# Side-chain changes in a minibinder against a DUF1048 domain-containing protein

The surface this minibinder covers on its target, a DUF1048 domain-containing protein, is mostly helical. It runs from an N-terminal helix that mixes hydrophobic and basic side chains, across a second helix and the loop after it, to a tyrosine-bearing helix near the C-terminus. The binder has 88 residues in four helices. Nothing here has been assayed: all structures and effects on binding are model predictions.

Target sequence: MSIHDIIEGKKQWRAHMARVKSLPPDYQIVYKEMQRYLFKVGPTGLTDGPLLPGIVDFFEEGAAEGKGVLELIGEDVAAFCDDLIKDSRTYADVYQESLGGKPGTAEK

Starting binder: SEEALIDFFVEELNLAYFLQEYRQLIADAYERGQISAAQFRRFARAWNRISGAFMRALAELPPESREGSNRRVVRAALRLIADVLRAR

Backbone model:
């Protein structure tokens, strides 16, 4: 990977965050908490997969229906996130595989 | 324009993106056999330390006081990525 690849990712991320900044304020607050939580858990594919854009799609739809953000996702934001990623592999899983010395092995 | 990358990623949501993006890229390289398990473990240990510093600043400092810590985080992460990729 190169500095050029970092710059390219920055452009894509800026566009994504512009969508987030267009949400109503209560949605933006919850999105930031969800994103912080999801980055901490570290499911694979978070930054280049459909999860974060899909959350924004869902929030845009809820906001268009006039719903409050907690009405849409419930009051336990972490529980909502856990359900979204319940079948996802995490970077902790990848690290545990590295302890076994083989790519793709999800042991321990 | 390394300083421009630092200036961009010092914002906390951008920094969270940066930390996750490069964790993902290195994990993908490991899964594809492009770096060794030993290299990945070295990366993972250092990355956890760097991410921990970021998370502690979020928890312990008000937003206006985080820029210095965040700049150190970005600089450390860029160095680590370069070191791992150079050792390929």
């Amino acid at each position: 990977m190169s500095i050029h690849d970092i710059i390219e990712g920055k452009k894509q991320w800026r566009a994504h965050m512009a969508r987030v900044k267009s949400l109503p304020p209560d949605y933006q607050i919850v999105y930031k908490e969800m994103q912080r939580y999801l980055f901490k858990v570290g499911p694979t594919g978070l930054t280049d997969g459909p999860l974060l854009p899909g959350i924004v799609d869902f929030f845009e739809e809820g906001a268009a229906e006039g719903k409050g953000v907690l009405e849409l996702i419930g009051e336990d934001v972490a529980a909502f996130c856990d359900d979204l990623i319940k079948d996802s592999r995490t970077y902790a899983d990848v690290y545990q595989e590295s302890l076994g010395g083989k790519p793709g092995t999800a042991e321990k | 324009s390394e300083e421009a990358l630092i200036d961009f990623f010092v914002e906390e949501l951008n920094l969270a993106y940066f930390l996750q993006e490069y964790r993902q890229l290195i994990a993908d390289a490991y899964e594809r056999g492009q770096i060794s398990a030993a290299q990945f473990r070295r990366f993972a240990r250092a990355w956890n330390r760097i991410s921990g510093a970021f998370m502690r600043a979020l928890a312990e400092l008000p937003p206006e006081s985080r820029e210095g810590s965040n700049r150190r985080v970005v600089r450390a992460a860029l160095r680590l990525i370069a070191d791992v990729l150079r050792a390929r």

Each variant is built on the best design so far, called the incumbent, and compared with it.

## N14->D

After N14->D, the binder is predicted to bind tighter. The asparagine, in binder helix 2, hydrogen-bonds to target W13. Aspartate gives up that bond and forms salt bridges with target K10 and R14. It is nearly the same size, so the likely benefit is a negative charge beside a basic stretch of the target. The change is carried forward.

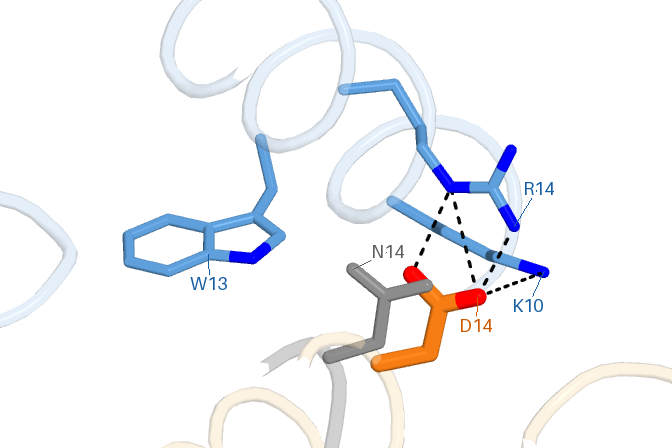
N14->D, with the old side chain in gray, the new one in orange, and target K10, W13 and R14 in blue. These views use one predicted model apiece and draw its polar contacts as dashes; the description keeps to bonds found in a majority of the models.

## F8->M and E21->D

The computed effect of F8->M with E21->D is neutral. In binder helix 1, methionine lies against target I7 and K10 as phenylalanine does, and the backbone hydrogen bond to K10 survives. In helix 2, the shorter acid still hydrogen-bonds to target T47. Both positions keep their partners, and the incumbent stays.

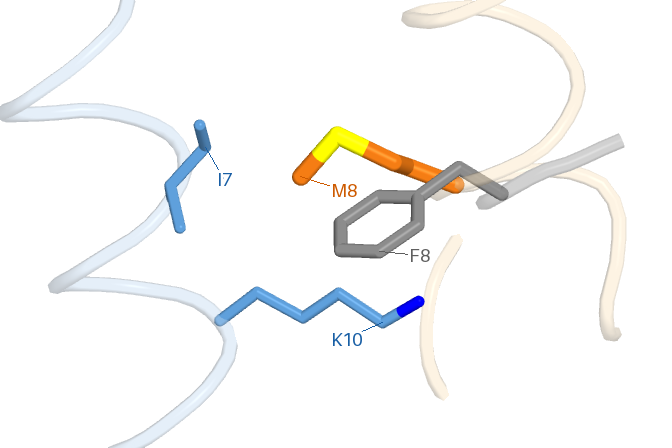
F8->M beside target I7 and K10.

## L85->E

The binder bearing L85->E is predicted to stick to the target far better than the incumbent. Neither side chain at this helix 4 position holds a steady target contact in this comparison, so direct contacts don't explain the gain. Elsewhere, binder F9 picks up target I7, and binder L13 settles against target W13 and R14, which may reflect a subtly different seating. The glutamate is kept.

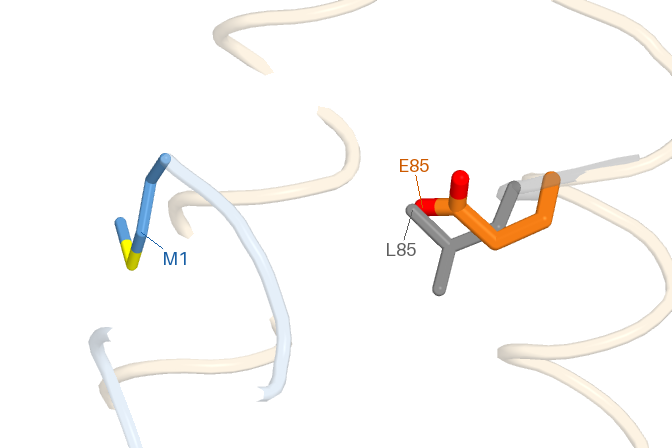
L85->E, shown with target M1.

## E21->D

Introduced alone, E21->D lowers the predicted affinity. Binder E21 now rests against target I6 and T47 and hydrogen-bonds to T47. Aspartate keeps the threonine but, one methylene shorter, no longer reaches I6. That lost reach may be the cost. The same change looks harmless alongside F8->M in the earlier background, where E21 has no I6 contact to lose. E21 stays.

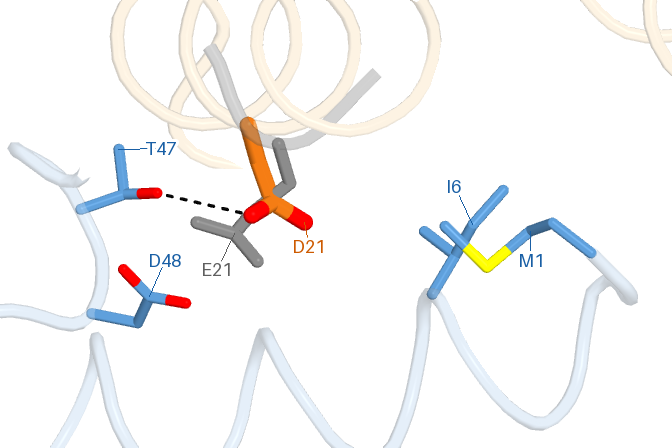
E21->D among target M1, I6, T47 and D48.

## L13->D

With L13->D in place, the binder is expected to bind the target better. The leucine, early in binder helix 2, touches target W13, R14 and M17. Aspartate retains the M17 contact and the backbone hydrogen bond to W13, and adds salt bridges to target K21 and K32. An acid apparently makes use of nearby lysines that leucine cannot pair with. This variant becomes the incumbent.

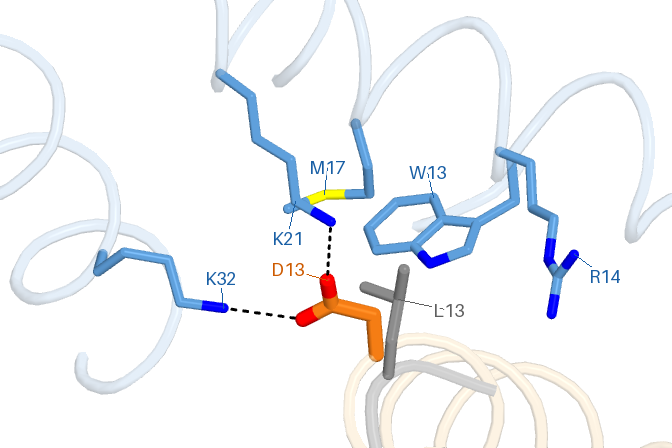
L13->D with target W13, R14, M17, K21 and K32.

## A44->V

After A44->V, the modelled binder holds on about as before. Both side chains touch target Y95 from binder helix 3. The extra methyl groups fit but find no new partner, so alanine stays.

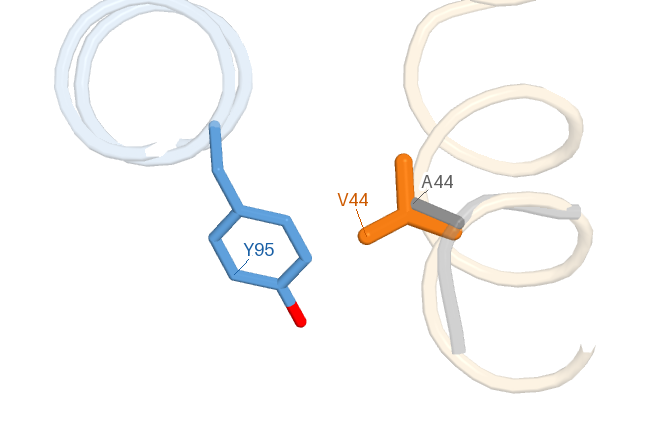
A44->V next to target Y95.

## Y17->L

For Y17->L, the predicted effect on binding is unfavorable. From binder helix 2, the tyrosine lies against target I6, G9, K10, W13 and T47 and hydrogen-bonds to the backbone of I6 and K10. Leucine keeps only W13 and T47. Target G9 has no side chain, which probably leaves room for a long, flat ring to bring its hydroxyl up to the main chain. Leucine has neither the reach nor the hydroxyl, and it is dropped.

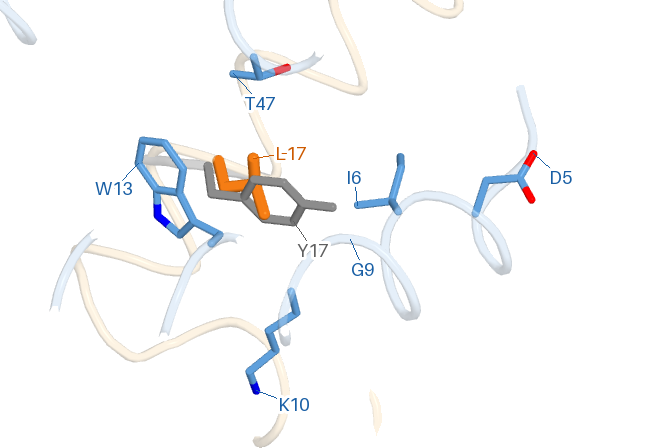
Y17->L with target I6, G9, K10, W13 and T47.

## F8->I

The binder bearing F8->I is computed to stick about as well as the incumbent. Isoleucine loses target I7 but keeps both the contact and the backbone hydrogen bond with target K10. Together with the methionine variant, this suggests that binder position 8 does not need an aromatic ring. The incumbent is unchanged.

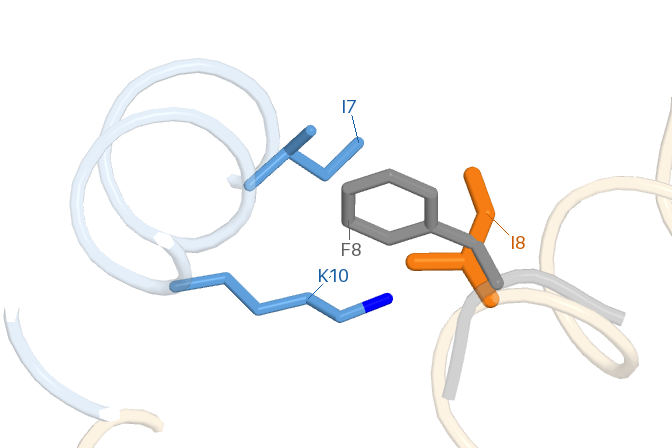
F8->I beside target I7 and K10.

## F40->Y

Introduced into binder helix 3, F40->Y leaves the predicted affinity about the same. Either ring nestles against target V94, Y95 and S98 on the C-terminal helix. The added hydroxyl gains no hydrogen bond to the target, and phenylalanine is retained.

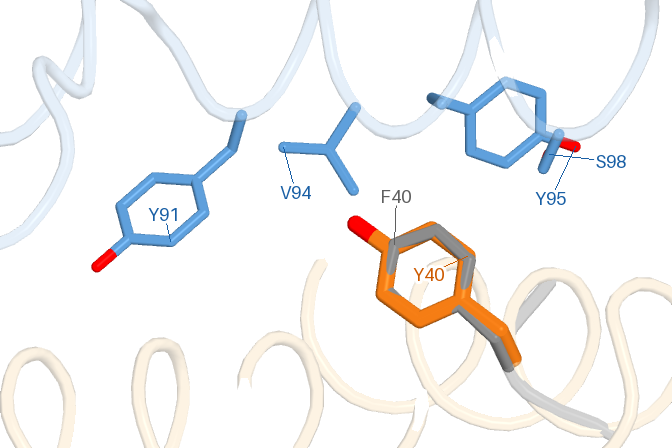
F40->Y with target Y91, V94, Y95 and S98.

## F9->L and R23->F

With F9->L and R23->F in place, the binder is expected to bind far worse. In binder helix 1, leucine keeps target I6 but loses I7. In helix 2, phenylalanine still leans on target Y91 but cannot make the arginine's hydrogen bond to the backbone of target F39. Binder D13 also loses its hold on target M17 and K21. Either change could be responsible, and neither is kept.

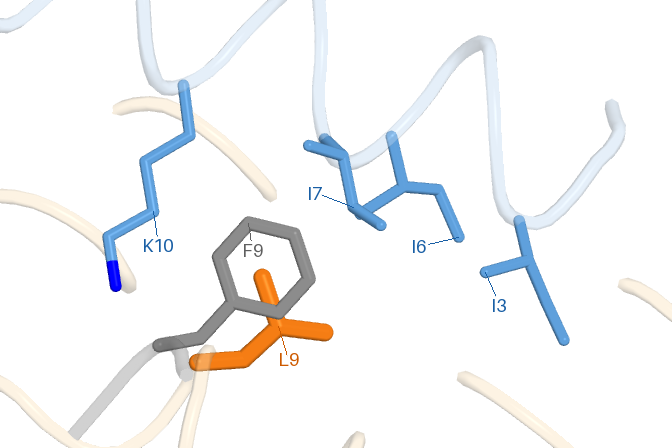
F9->L among target I3, I6, I7 and K10.

## Y17->E and R23->W

After Y17->E and R23->W, the binder is predicted to bind far more loosely. Glutamate keeps target W13 and T47 but gives up the tyrosine's contacts along target I6, G9 and K10, backbone hydrogen bonds included. Tryptophan stays against target Y91 without the bond to target F39, and the whole binder shifts on the target. The leucine variant makes losing Y17 a plausible part of the damage, though the shares cannot be separated. The incumbent stands.

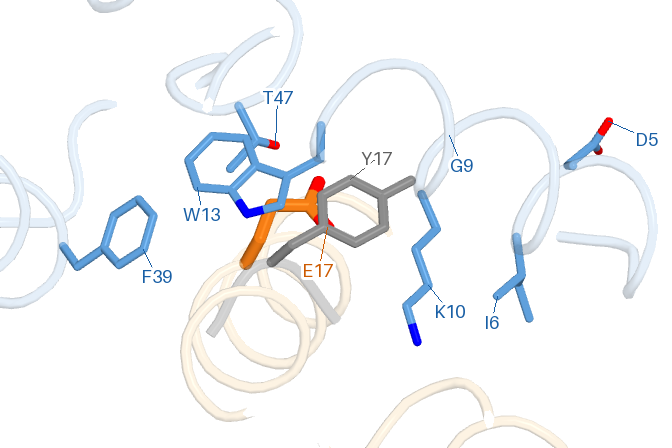
Y17->E with target I6, G9, K10, W13 and T47.

## F18->S and Q24->R

The computed effect of F18->S with Q24->R, both in binder helix 2, is favorable. Serine drops the phenylalanine's contact with target I6, which binder Y22 takes up. Arginine trades the glutamine's hydrogen bonds to target Y91 and the G45 backbone for a salt bridge with target D48. Binder E21 also no longer sits close to the like charge of D48. It is tempting to credit the salt bridge, but this pair alone cannot tell us which change helps. Both are carried forward.

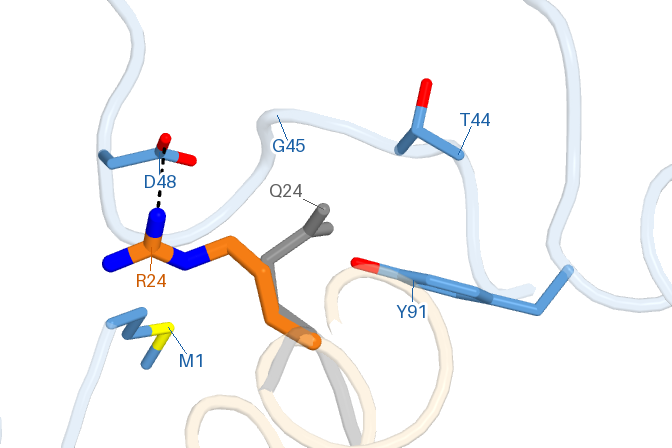
Q24->R with target M1, G45, D48 and Y91.

## E21->Q and R24->Q

The binder bearing E21->Q and R24->Q is predicted to stick worse than the incumbent. Binder Q21 still touches target I6 and T47, but loses target M1 and the hydrogen bond to T47. Binder Q24 returns to target G45 and Y91 at the expense of the D48 salt bridge. An amide is generally a weaker hydrogen-bond acceptor than a carboxylate, which could matter at position 21, but the two changes are entangled here. Both are discarded.

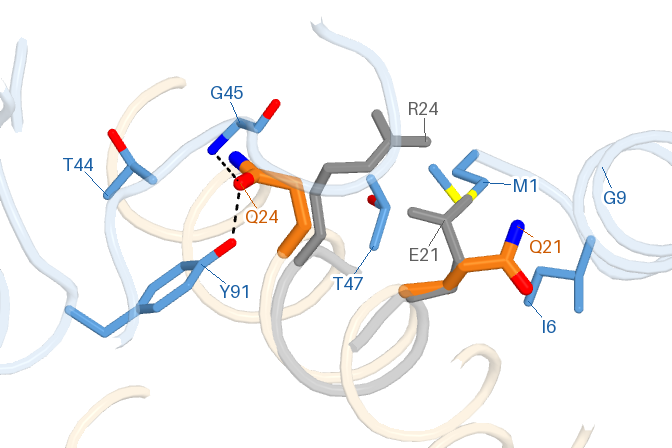
R24->Q and E21->Q with target M1, I6, G45, T47 and Y91.

## Y30->F

Introduced into binder helix 2, Y30->F conserves the modelled affinity. The ring meets target V94 and S98 with or without its hydroxyl, so the ring itself seems to be what this patch uses. Tyrosine stays.

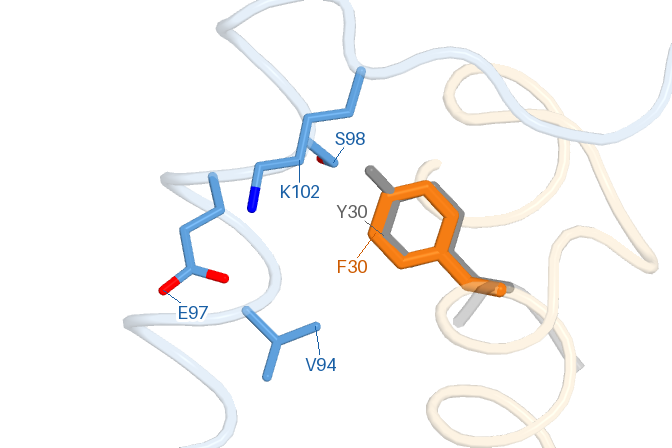
Y30->F near target V94, E97, S98 and K102.

## F9->M and D13->P

With F9->M and D13->P in place, the binder is expected to bind the target far worse. Methionine leaves target I6 and I7 and only grazes K10. Proline just brushes target W13, losing the backbone hydrogen bond there, the contact with target M17 and the salt bridges to K21 and K32. It has no charge or backbone NH and may also distort the start of helix 2. Binder Y17 and E21 come away from target I6 as well. The blame cannot be divided, and neither change is kept.

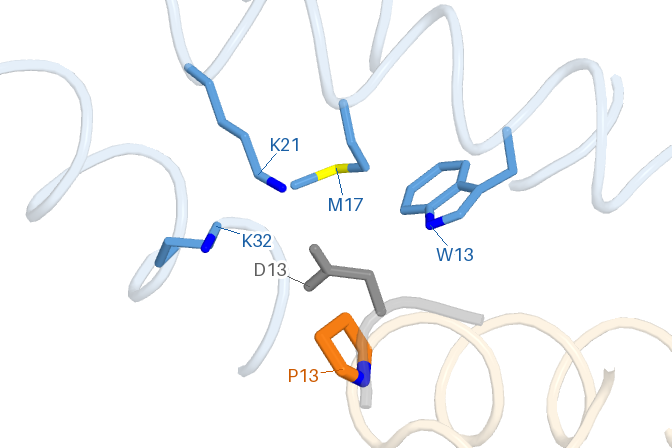
D13->P with target W13, M17, K21 and K32.

## Y17->S

After Y17->S, the binder is predicted to bind more loosely. Serine touches only target W13, leaving I6, G9 and K10 and losing the hydrogen bond to the I6 backbone. It has a hydroxyl but presumably cannot carry it far enough. As with leucine and glutamate, a replacement fails to span the stretch that tyrosine covers, so Y17 stays.

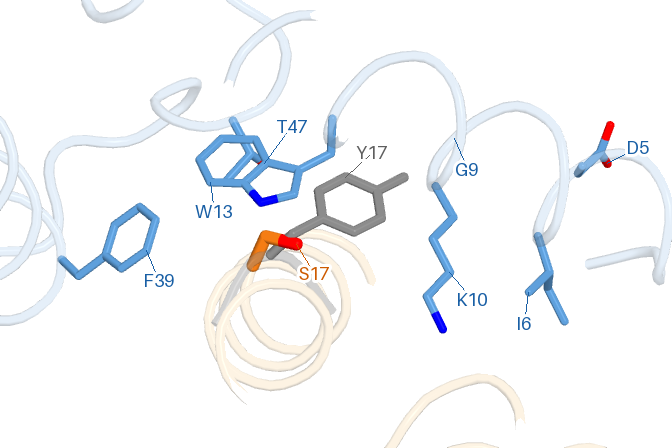
Y17->S with target I6, G9, K10 and W13.

## F40->K

For F40->K, the computed effect is strongly unfavorable. Where phenylalanine covers target V94, Y95 and S98, lysine makes only glancing contact with Y95. Binder Y30 also loses target V94, and binder R41 loses a hydrogen bond to target S98. Since tyrosine is tolerated here, this largely nonpolar patch probably wants a broad ring, which a flexible, charged chain cannot replace. Lysine is rejected.

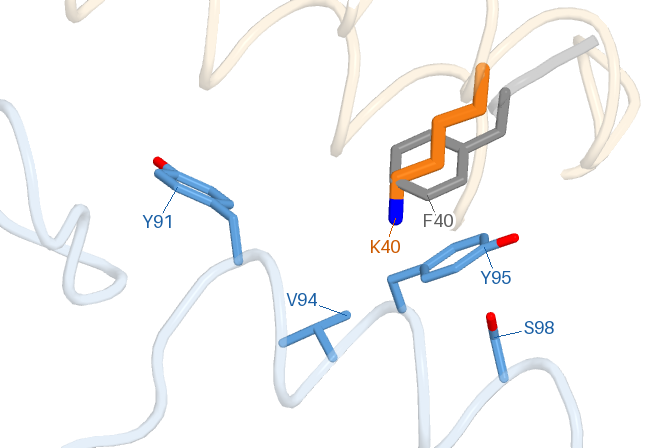
F40->K with target Y91, V94, Y95 and S98.

## A16->R and R23->K

The binder bearing A16->R and R23->K is predicted to stick far worse than the incumbent. In binder helix 2, the small alanine sits against target F39, which the much larger arginine hardly touches. Lysine at position 23 preserves the contact with target Y91. Nearby, binder D13 loses target M17 and its backbone hydrogen bond to target W13. Crowding at position 16 is a reasonable guess, but no variant isolates it. The incumbent stays.

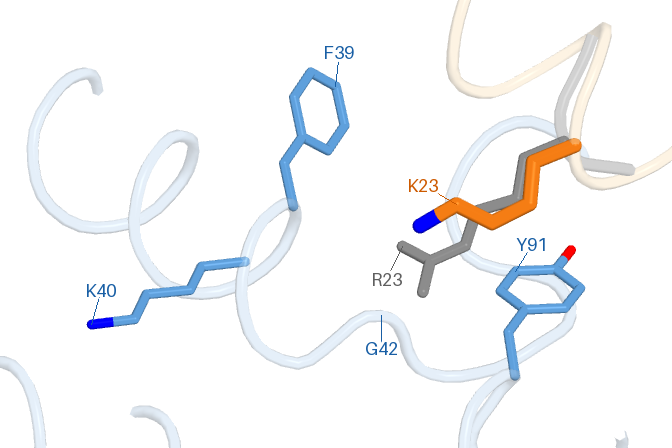
R23->K with target F39, K40, G42 and Y91.

## R24->Q

Introduced by itself, R24->Q leaves the predicted affinity about where it is. Glutamine keeps target M1 and replaces the D48 salt bridge with hydrogen bonds to target Y91 and the G45 backbone, apparently an even trade. R24 stays.

This helps with two earlier pairs. The gain from F18->S with Q24->R probably owes more to the serine, even though it has no steady target contact. The loss from E21->Q with R24->Q points to E21->Q.

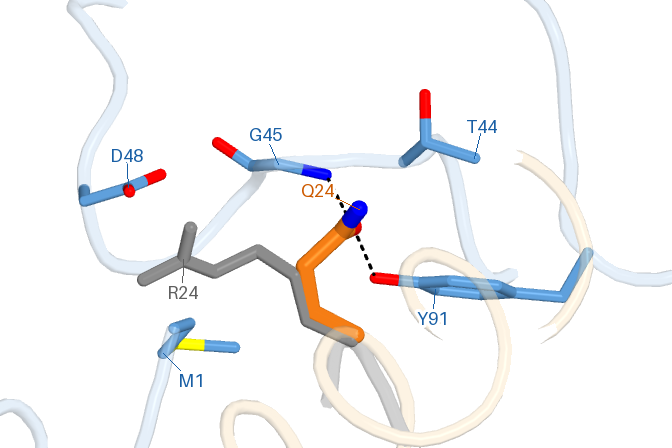
R24->Q with target M1, G45, D48 and Y91.

## The resulting design

The best design overall carries L13->D, N14->D, F18->S, Q24->R and L85->E. It is predicted to bind far better than the start, and its interface is modelled with confidence.

Final binder: SEEALIDFFVEEDDLAYSLQEYRRLIADAYERGQISAAQFRRFARAWNRISGAFMRALAELPPESREGSNRRVVRAALRLIADVERAR

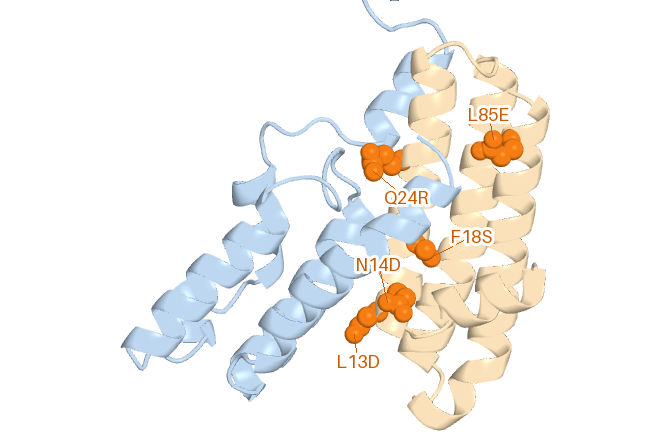
The whole final complex, with the target in pale blue, the binder in pale orange and the side chains that differ from the start as orange spheres.

## What this target wants from a binder

The predictions favor acids at binder positions 13 and 14, where D13 pairs with target K21 and K32, and D14 with target K10 and R14. They favor tyrosine at binder position 17, spanning the target's N-terminal helix and bonding to its backbone. At position 21 they prefer glutamate, which both reaches target I6 and hydrogen-bonds to target T47. Against target V94, Y95 and S98, they call for an aromatic ring at binder position 40, either phenylalanine or tyrosine.

Binder E85 is strongly favored and S18 probably helps, although direct contacts explain neither. There is latitude at binder position 8 (phenylalanine, isoleucine and probably methionine), 24 (arginine or glutamine), 30 (tyrosine or phenylalanine) and 44 (alanine or valine).

The predictions argue against shrinking binder Y17, shortening or neutralizing E21, and putting lysine at position 40. It is also prudent to keep binder F9 against target I6 and I7, binder A16 against target F39 and binder R23 against target Y91, and to avoid proline at position 13. Those last cautions are less certain, because each rests on variants with two changes at once.